User: The target is a lipocalin-like domain-containing protein from Crepidotus variabilis.

Target sequence: MPTSDGYIKTTSSGSKFMAVFTINDTNYTFSGPLGGSSQPWNCNNASVTYKSRQKDLTSSRTFEGHVGPRKVRFQLENDVTITGTLDMPIHPPNSVSGTGSWTSNFEIKNAYED

Starting minibinder sequence: MIKLTKKDRKLFLRKQQKIHDQALELMDKVDDGGGSFEQINSIQSQFFKKLQRVVLEIVRRQRRRRRRQ

Predicted complex (target, then binder):
Amino acid sequence: MPTSDGYIKTTSSGSKFMAVFTINDTNYTFSGPLGGSSQPWNCNNASVTYKSRQKDLTSSRTFEGHVGPRKVRFQLENDVTITGTLDMPIHPPNSVSGTGSWTSNFEIKNAYED
Amino acid sequence: MIKLTKKDRKLFLRKQQKIHDQALELMDKVDDGGGSFEQINSIQSQFFKKLQRVVLEIVRRQRRRRRRQ
Repeated sequence: MPTSDGYIKTTSSGSKFMAVFTINDTNYTFSGPLGGSSQPWNCNNASVTYKSRQKDLTSSRTFEGHVGPRKVRFQLENDVTITGTLDMPIHPPNSVSGTGSWTSNFEIKNAYED
Repeated sequence: MIKLTKKDRKLFLRKQQKIHDQALELMDKVDDGGGSFEQINSIQSQFFKKLQRVVLEIVRRQRRRRRRQ
């Protein structure tokens, strides 16, 4: 299954998150509210695992996840997984859930062509 | 294909982190009521537009370097 690198960060309140991944010079974001979250966190090193980026990294997707003590894991409803390493440990670990939304831009190469 | 120098990669990553933080600040203000999904999508779109500007800035720097050669 393909895996691509990125990062995840929560809002300062910890109530929402934004994950960004770069796949073949295209940026994908997955963002939304975090149910069950009580503190902000950050993963400067994260990965997304998927079967087909065009089919899987689209639309709104529900997820369930686990944060801490050193890692984050989101399991999306369509077998997509997002994992990351916490920059600062979280103790005790906690579960999160919600619905996120995927967005992507055009390929960055198209911005160069004049 | 454009190859980035180590300096250009560091600049891109620093600007990307700043734009990401700005997007998160806006998202923190979004209420969970009706229309919040559209507001989050708009913030994501603005994030991409700002990233495109960073890419264009890097291309302009590369063009200036080549002209001086």

All structures and effects on binding here are a model's predictions, presumably reasonable but not measured.

If we introduce Gln44→Met in the first round, should we expect the binder to improve?

Reply: No, expect a decline. Gln44, in the binder's second helix, hydrogen-bonds to the target's Thr29, Ser31 and Thr103 and to the backbone of Ser101. With methionine, the binder has no reliable placement. Methionine is similar in length but lacks the amide that donates and accepts these bonds, which likely explains the loss. The starting design remains the template, the best so far, on which each swap is made.

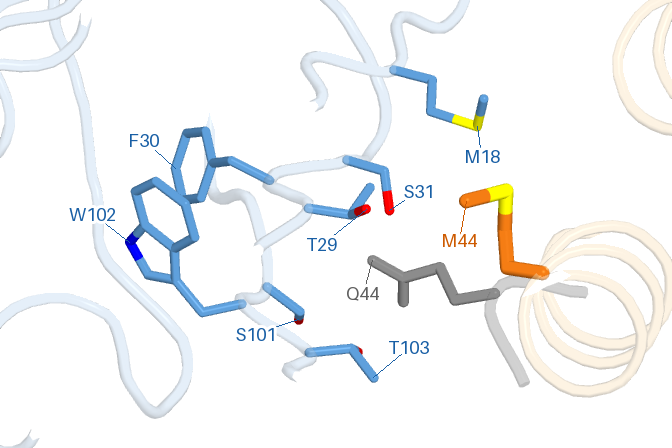
Gln44→Met, with the old side chain in gray, the new one in orange and target residues, including Thr29, Ser31, Ser101 and Thr103, in blue. Here and below, any dashes link polar atoms that lie close in one sampled model; the text counts only contacts that most of the models share.

User: Does Asn41→Leu push the predicted affinity up or down?

Reply: Down. Asn41, a turn earlier in the same helix, hydrogen-bonds to the target's Ser101. Leucine cannot do that, and the modelled complex becomes uncertain. A greasy side chain may be a poor neighbor for this polar patch. Asn41 stays.

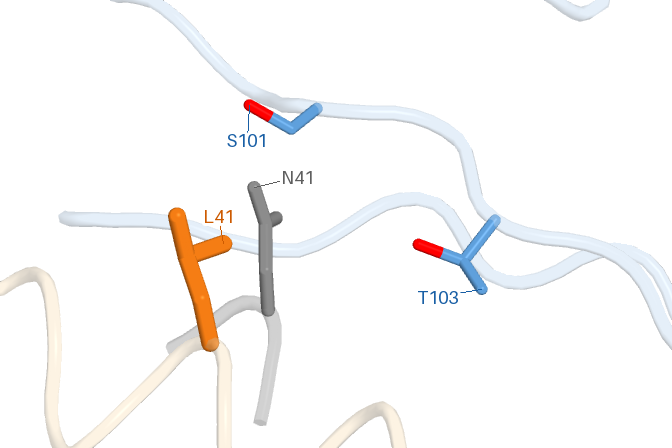
Asn41→Leu beside the target's Ser101 and Thr103.

User: Would Gln17→Arg be worth keeping for binding purposes?

Reply: Yes, predicted binding improves greatly. Gln17, in the binder's first helix, only grazes the target's Tyr7 and Asn44. Arginine lies against the Tyr7 ring and hydrogen-bonds to both the side chain and backbone of Asn44, so its extra reach and hydrogen-bond donors probably account for the gain. The bond from binder Asn41 to target Ser101 disappears, suggesting that this bond alone does not explain the previous round. Arg17 joins the template.

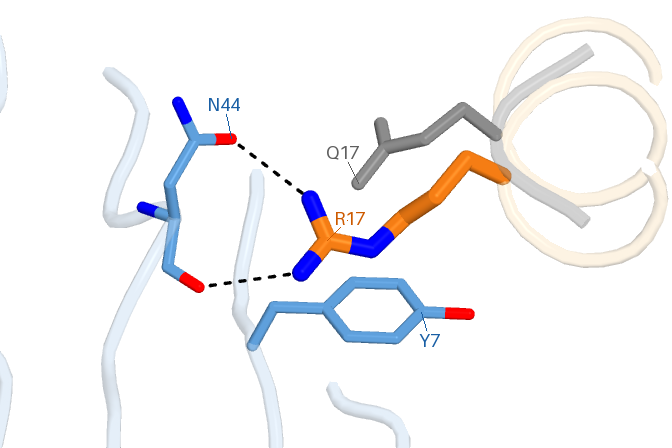
Gln17→Arg with the target's Tyr7 and Asn44.

User: Would you expect Ile40→Ser to loosen the binder's hold on the target?

Reply: Yes, the predicted hold loosens. Ile40, in the second helix, rests on the target's Lys16, Ser31, Gly32 and Pro33, whereas serine just brushes Ser31. The binder's Val30 and Asp32 also lose their packing and salt bridge, respectively, with target Lys16. Isoleucine's nonpolar bulk seems to support this whole corner, and the template keeps it.

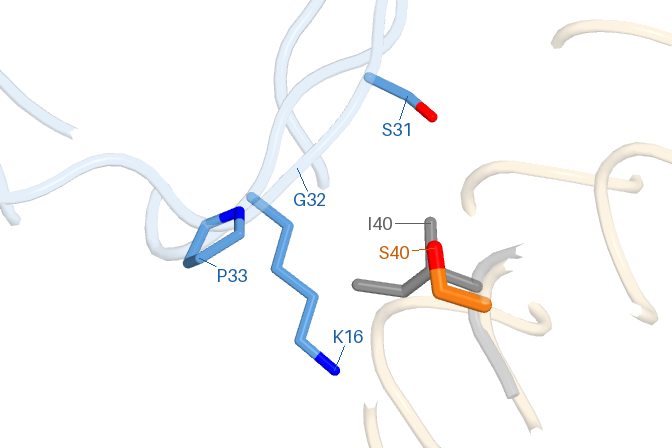
Ile40→Ser near the target's Lys16, Ser31, Gly32 and Pro33.

User: Should we expect an improvement from Leu24→Phe + Arg63→Tyr?

Reply: No, expect a steep decline. Leu24, in the first helix, fits against the target's Lys9, Thr10, Thr11 and Met18, while Arg63, late in the second, hardly reaches target Tyr112. The pair leaves no dependable binding arrangement. Crowding by the rigid ring at 24 is plausible, but neither swap is tested alone. Both are dropped.

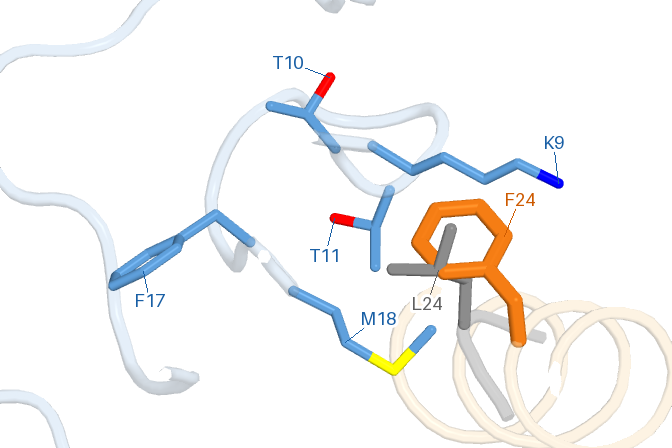
Leu24→Phe among the target's Lys9, Thr10, Thr11 and Met18.

User: I'd welcome your opinion on whether Gln16→Val + Arg17→Trp moves the predicted affinity up or down.

Reply: Down, by a lot. In the template's first helix, Gln16 hydrogen-bonds to the target's Tyr7 and Asn27, and Arg17 links Tyr7 with Asn44. After the swaps, the binder cannot be placed with confidence. Valine has no polar group, and tryptophan lacks arginine's flexible reach, so either could be responsible. The template is unchanged.

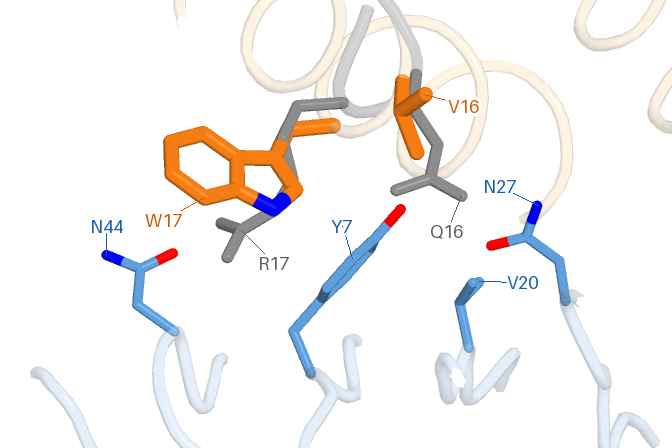
Gln16→Val + Arg17→Trp, laid onto the earlier design's pose, with the target's Tyr7, Asn27 and Asn44.

User: If Phe48→Gln were adopted, would it be worth keeping?

Reply: Yes, modelled binding improves. Phe48, in the second helix, covers a largely polar stretch of the target, Asn27 to Thr29 and Thr103 to Asn105. Glutamine still touches Ser104 and adds hydrogen bonds to Asn27 and to the backbones of Asn27 and Thr103. Binder Leu51 also settles against target Asn27. An amide apparently satisfies groups that the ring could only cover. Gln48 is carried forward.

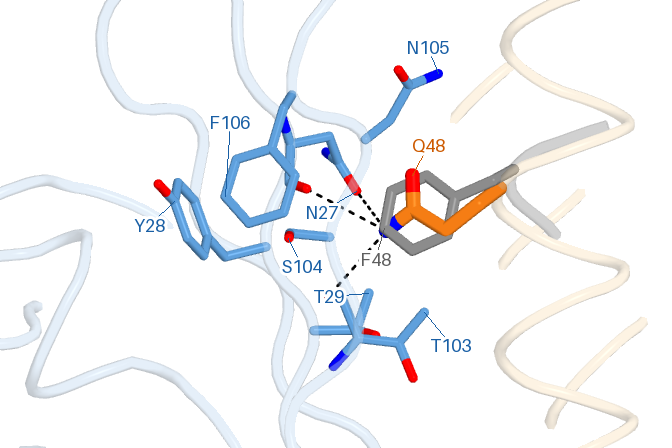
Phe48→Gln with the target's Asn27 to Thr29 and Thr103 to Asn105.

User: Would you expect Leu24→Glu to weaken the hold?

Reply: Yes, it is predicted to weaken. Glutamate forms a salt bridge with the target's Lys9 but gives up leucine's packing on Lys9, Thr11 and Met18. The binder shifts, and despite new contacts elsewhere, its His20 loses target Tyr7 and the Met18 backbone, while its Ala23 leaves Met18. The charge pair seems a poor trade for a snug nonpolar fit, so Leu24 stays.

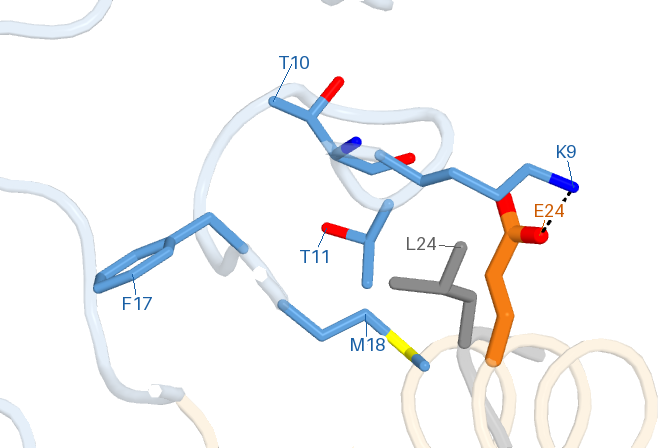
Leu24→Glu beside the target's Lys9, Thr11 and Met18.

User: If we introduce Ala23→Arg, should we expect the binder to improve?

Reply: No, expect a large decline. Ala23, in the first helix, sets its methyl group against the target's Met18. With arginine, no convincing complex emerges. There is probably too little room for a long, charged side chain over that methionine. The template keeps alanine.

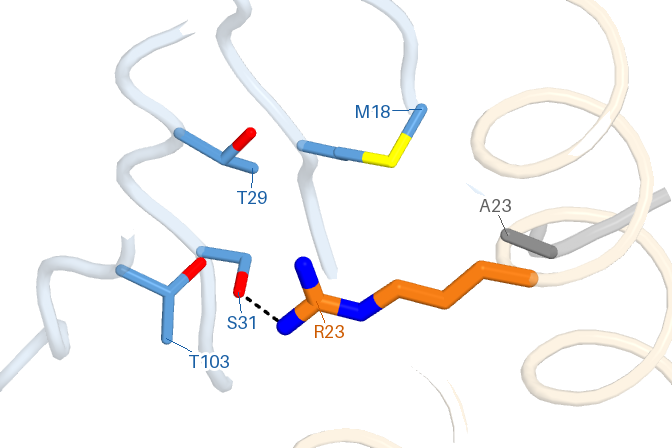
Ala23→Arg with the target's Met18, Thr29, Ser31 and Thr103.

User: Which way does Ala23→Leu + Gln48→Ser push the predicted affinity?

Reply: Sharply down. Leucine loses alanine's contact with target Met18 and finds no lasting replacement. Serine hydrogen-bonds to target Asn105 but lacks glutamine's bonds to Asn27 and Thr103. Binder Arg17 also loses its bond to the side chain of target Asn44. The result fits a need for smallness at 23 and reach at 48, though their effects cannot be separated. Neither swap is kept.

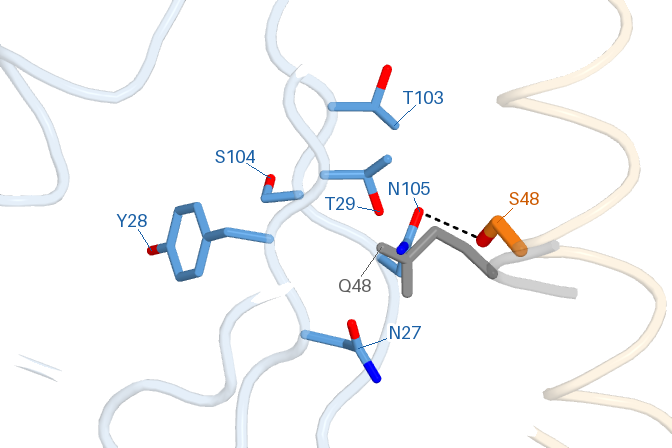
Gln48→Ser near the target's Asn27, Thr103 and Asn105.

User: Is Ile2→Val worth keeping for binding purposes?

Reply: Not especially; predicted binding barely changes. Ile2, in the binder's opening loop, leans on the target's Tyr112, and valine leans on Ile108 instead. One peripheral nonpolar contact seems as good as the other. Ile2 remains.

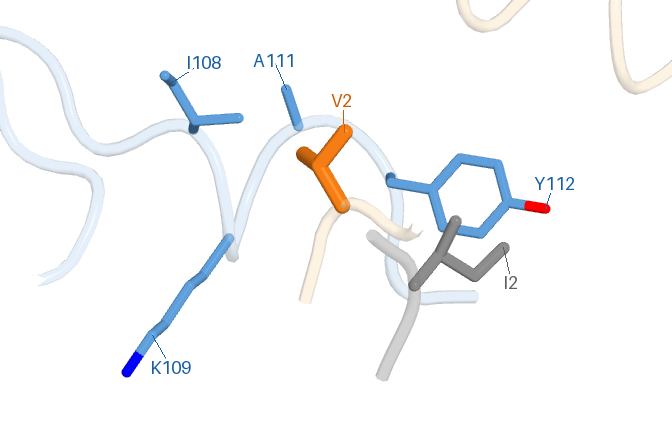
Ile2→Val, with the old binder laid onto the new pose, near the target's Ile108 and Tyr112.

User: Would you expect Met1→Arg to loosen the hold?

Reply: No, it is predicted to tighten it. Neither residue makes a persistent target contact from this end of the binder. Elsewhere, hydrogen bonds appear from binder Gln16 to target Tyr7 and from binder Asp28 to target Thr11, but the contacts do not show why a distant swap would help. Arg1 enters the template.

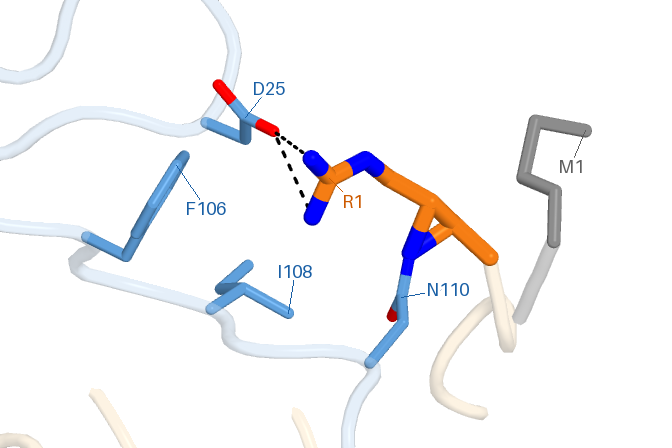
Met1→Arg with the target's Asp25, Phe106, Ile108 and Asn110.

User: Should we expect Phe37→Lys to improve the binder?

Reply: No, expect no meaningful change. Phe37, early in the second helix, rests on the target's Thr99, while lysine hydrogen-bonds to target Ser60. These hydroxyl-rich surroundings appear to accept either a ring or a flexible polar chain. Phe37 stays.

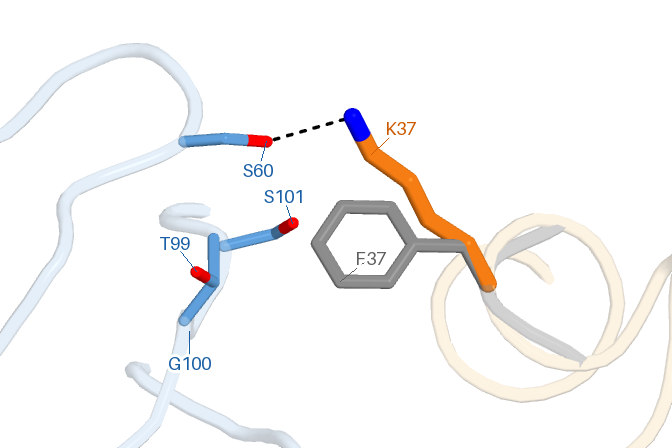
Phe37→Lys near the target's Ser60 and Thr99.

User: What is your view on Phe12→Tyr + Ser36→Glu: does predicted affinity go up or down?

Reply: Up. Position 12, in the first helix, stays marginal, skimming the target's Glu107 before and Asn27 after. Ser36, at the start of the second helix, has no stable target contact, but glutamate reaches the target's Lys16 and Pro33. Its charge may suit the lysine, although no salt bridge is predicted. Binder Gln44 also gains bonds to target Thr103 and the Ser31 backbone. Both swaps join the template, with neither isolated as the cause.

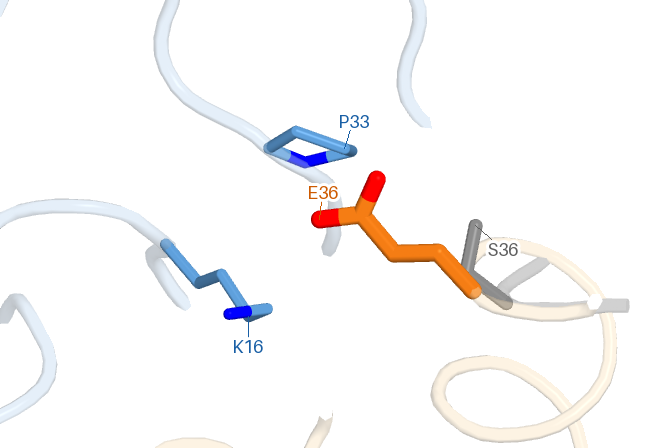
Ser36→Glu beside the target's Lys16 and Pro33.

User: Would Gln16→Ile + His20→Phe be worth adopting?

Reply: No, predicted binding declines. Isoleucine loses glutamine's hydrogen bond to target Tyr7 and scarcely meets the ring. At 20, also in the first helix, phenylalanine keeps histidine's packing on the target's Tyr7, Met18 and Val20 and adds Lys9, but cannot bond to the Met18 backbone. Binder Gln44 and Gln48 lose bonds to target Ser31 and Asn27, respectively. Extra packing seems not to repay the lost polar contacts, though either swap could be to blame. Both are left out.

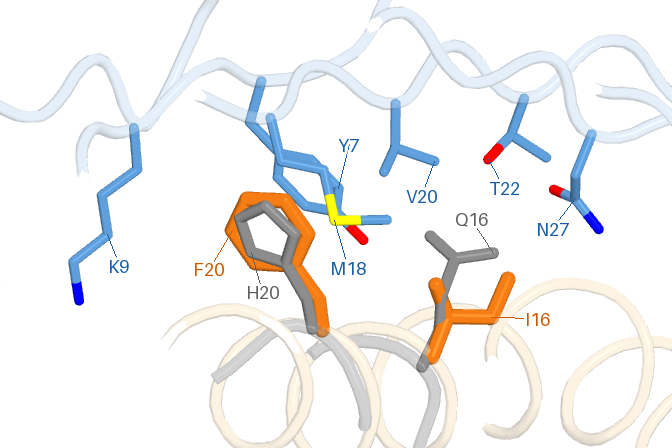
Gln16→Ile + His20→Phe with the target's Tyr7, Lys9, Met18 and Val20.

User: Do you expect Tyr12→Thr to loosen the hold?

Reply: Yes, it loosens in the prediction. Tyrosine's faint touch on target Asn27 disappears, and binder Gln48 trades packing on target Thr103 for Asn27. Such small changes explain little, though threonine's lower preference for helices might contribute. Tyr12 is retained.

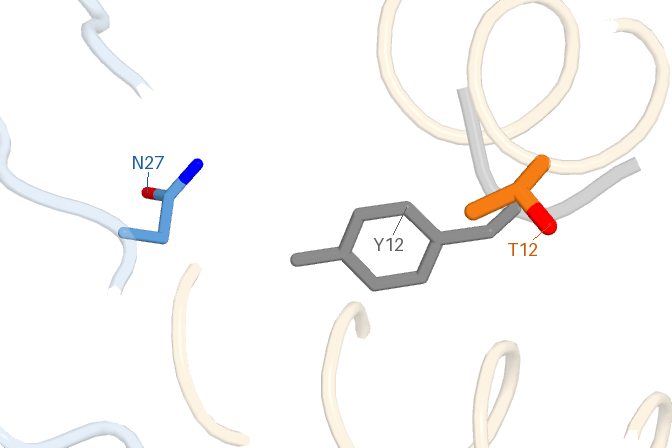
Tyr12→Thr near the target's Asn27.

User: If we introduce Asp32→Glu, should we expect an improvement?

Reply: No, expect much the same binding. Asp32, in the loop between the binder's helices, only brushes target Lys16 in this template, and glutamate makes no consistent contact. The backbone of binder Met27 gains a bond to Lys16, while binder Gln48 loses contacts with target Thr103 and Asn105, perhaps evening things out. Asp32 stays.

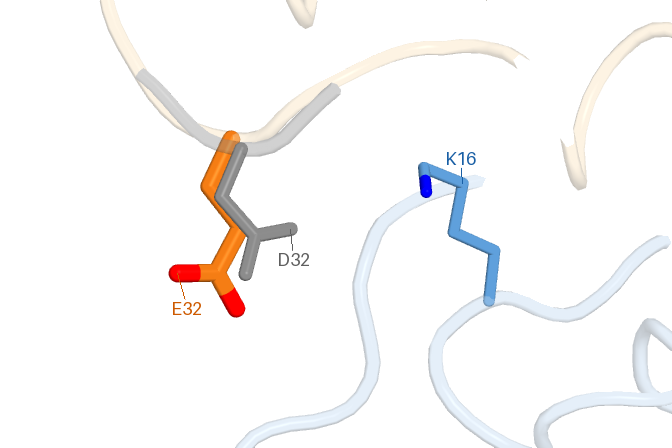
Asp32→Glu near the target's Lys16.

User: Does Gln52→Leu move the predicted affinity up or down?

Reply: Neither direction, it seems. Gln52, in the second helix, grazes the target's Asn105, and leucine grazes Ile108. Neither engages closely, which may be why polarity matters little here. The template keeps Gln52.

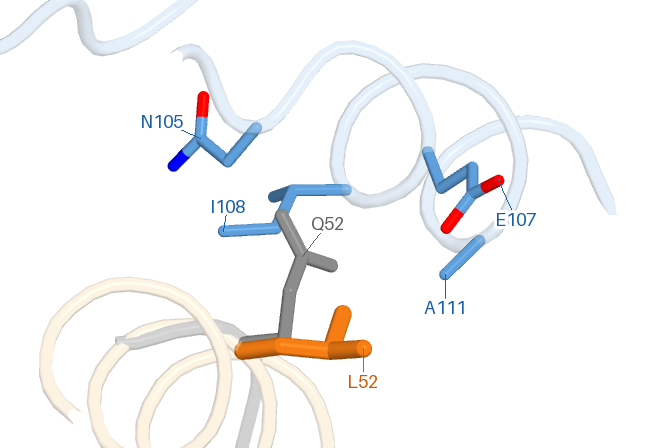
Gln52→Leu near the target's Asn105 and Ile108.

User: Which design comes out best, and what does this target want from a binder?

Reply: The best carries Met1→Arg + Phe12→Tyr + Gln17→Arg + Ser36→Glu + Phe48→Gln. It is predicted to bind far better than the start, with a confidently modelled interface.

Final sequence: RIKLTKKDRKLYLRKQRKIHDQALELMDKVDDGGGEFEQINSIQSQFQKKLQRVVLEIVRRQRRRRRRQ

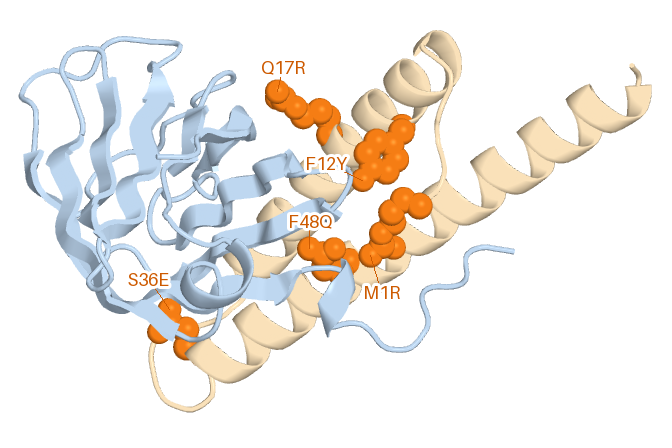
The final complex, with the target in pale blue, the binder in pale orange and side chains that differ from the start as orange spheres.

The predictions favor two helices that meet the target's polar strands with hydrogen bonds, supported by well-sized nonpolar residues. On the first helix, they favor Arg17 reaching target Tyr7 and Asn44, tiny Ala23 over Met18, and Leu24 against Lys9 to Thr11. Binder Gln16 and His20 bond to target Tyr7 and the Met18 backbone, though they are only changed in paired swaps. Binder Asp21 and Asp28, never varied, engage target Lys9 and the Thr11 to Ser13 loop.

On the second helix, the predictions favor nonpolar bulk at Ile40, against target Lys16 and Pro33, and amides at Asn41, Gln44 and Gln48, facing the target's serines, threonines and Asn27. Arg1, Tyr12 and Glu36 are worth retaining, for less certain reasons, while binder positions 2, 32, 37 and 52 tolerate the swaps tried.

The predictions argue against replacing those amides with greasy side chains, enlarging binder position 23, shrinking 40, or trading the packing at 24 for a salt bridge.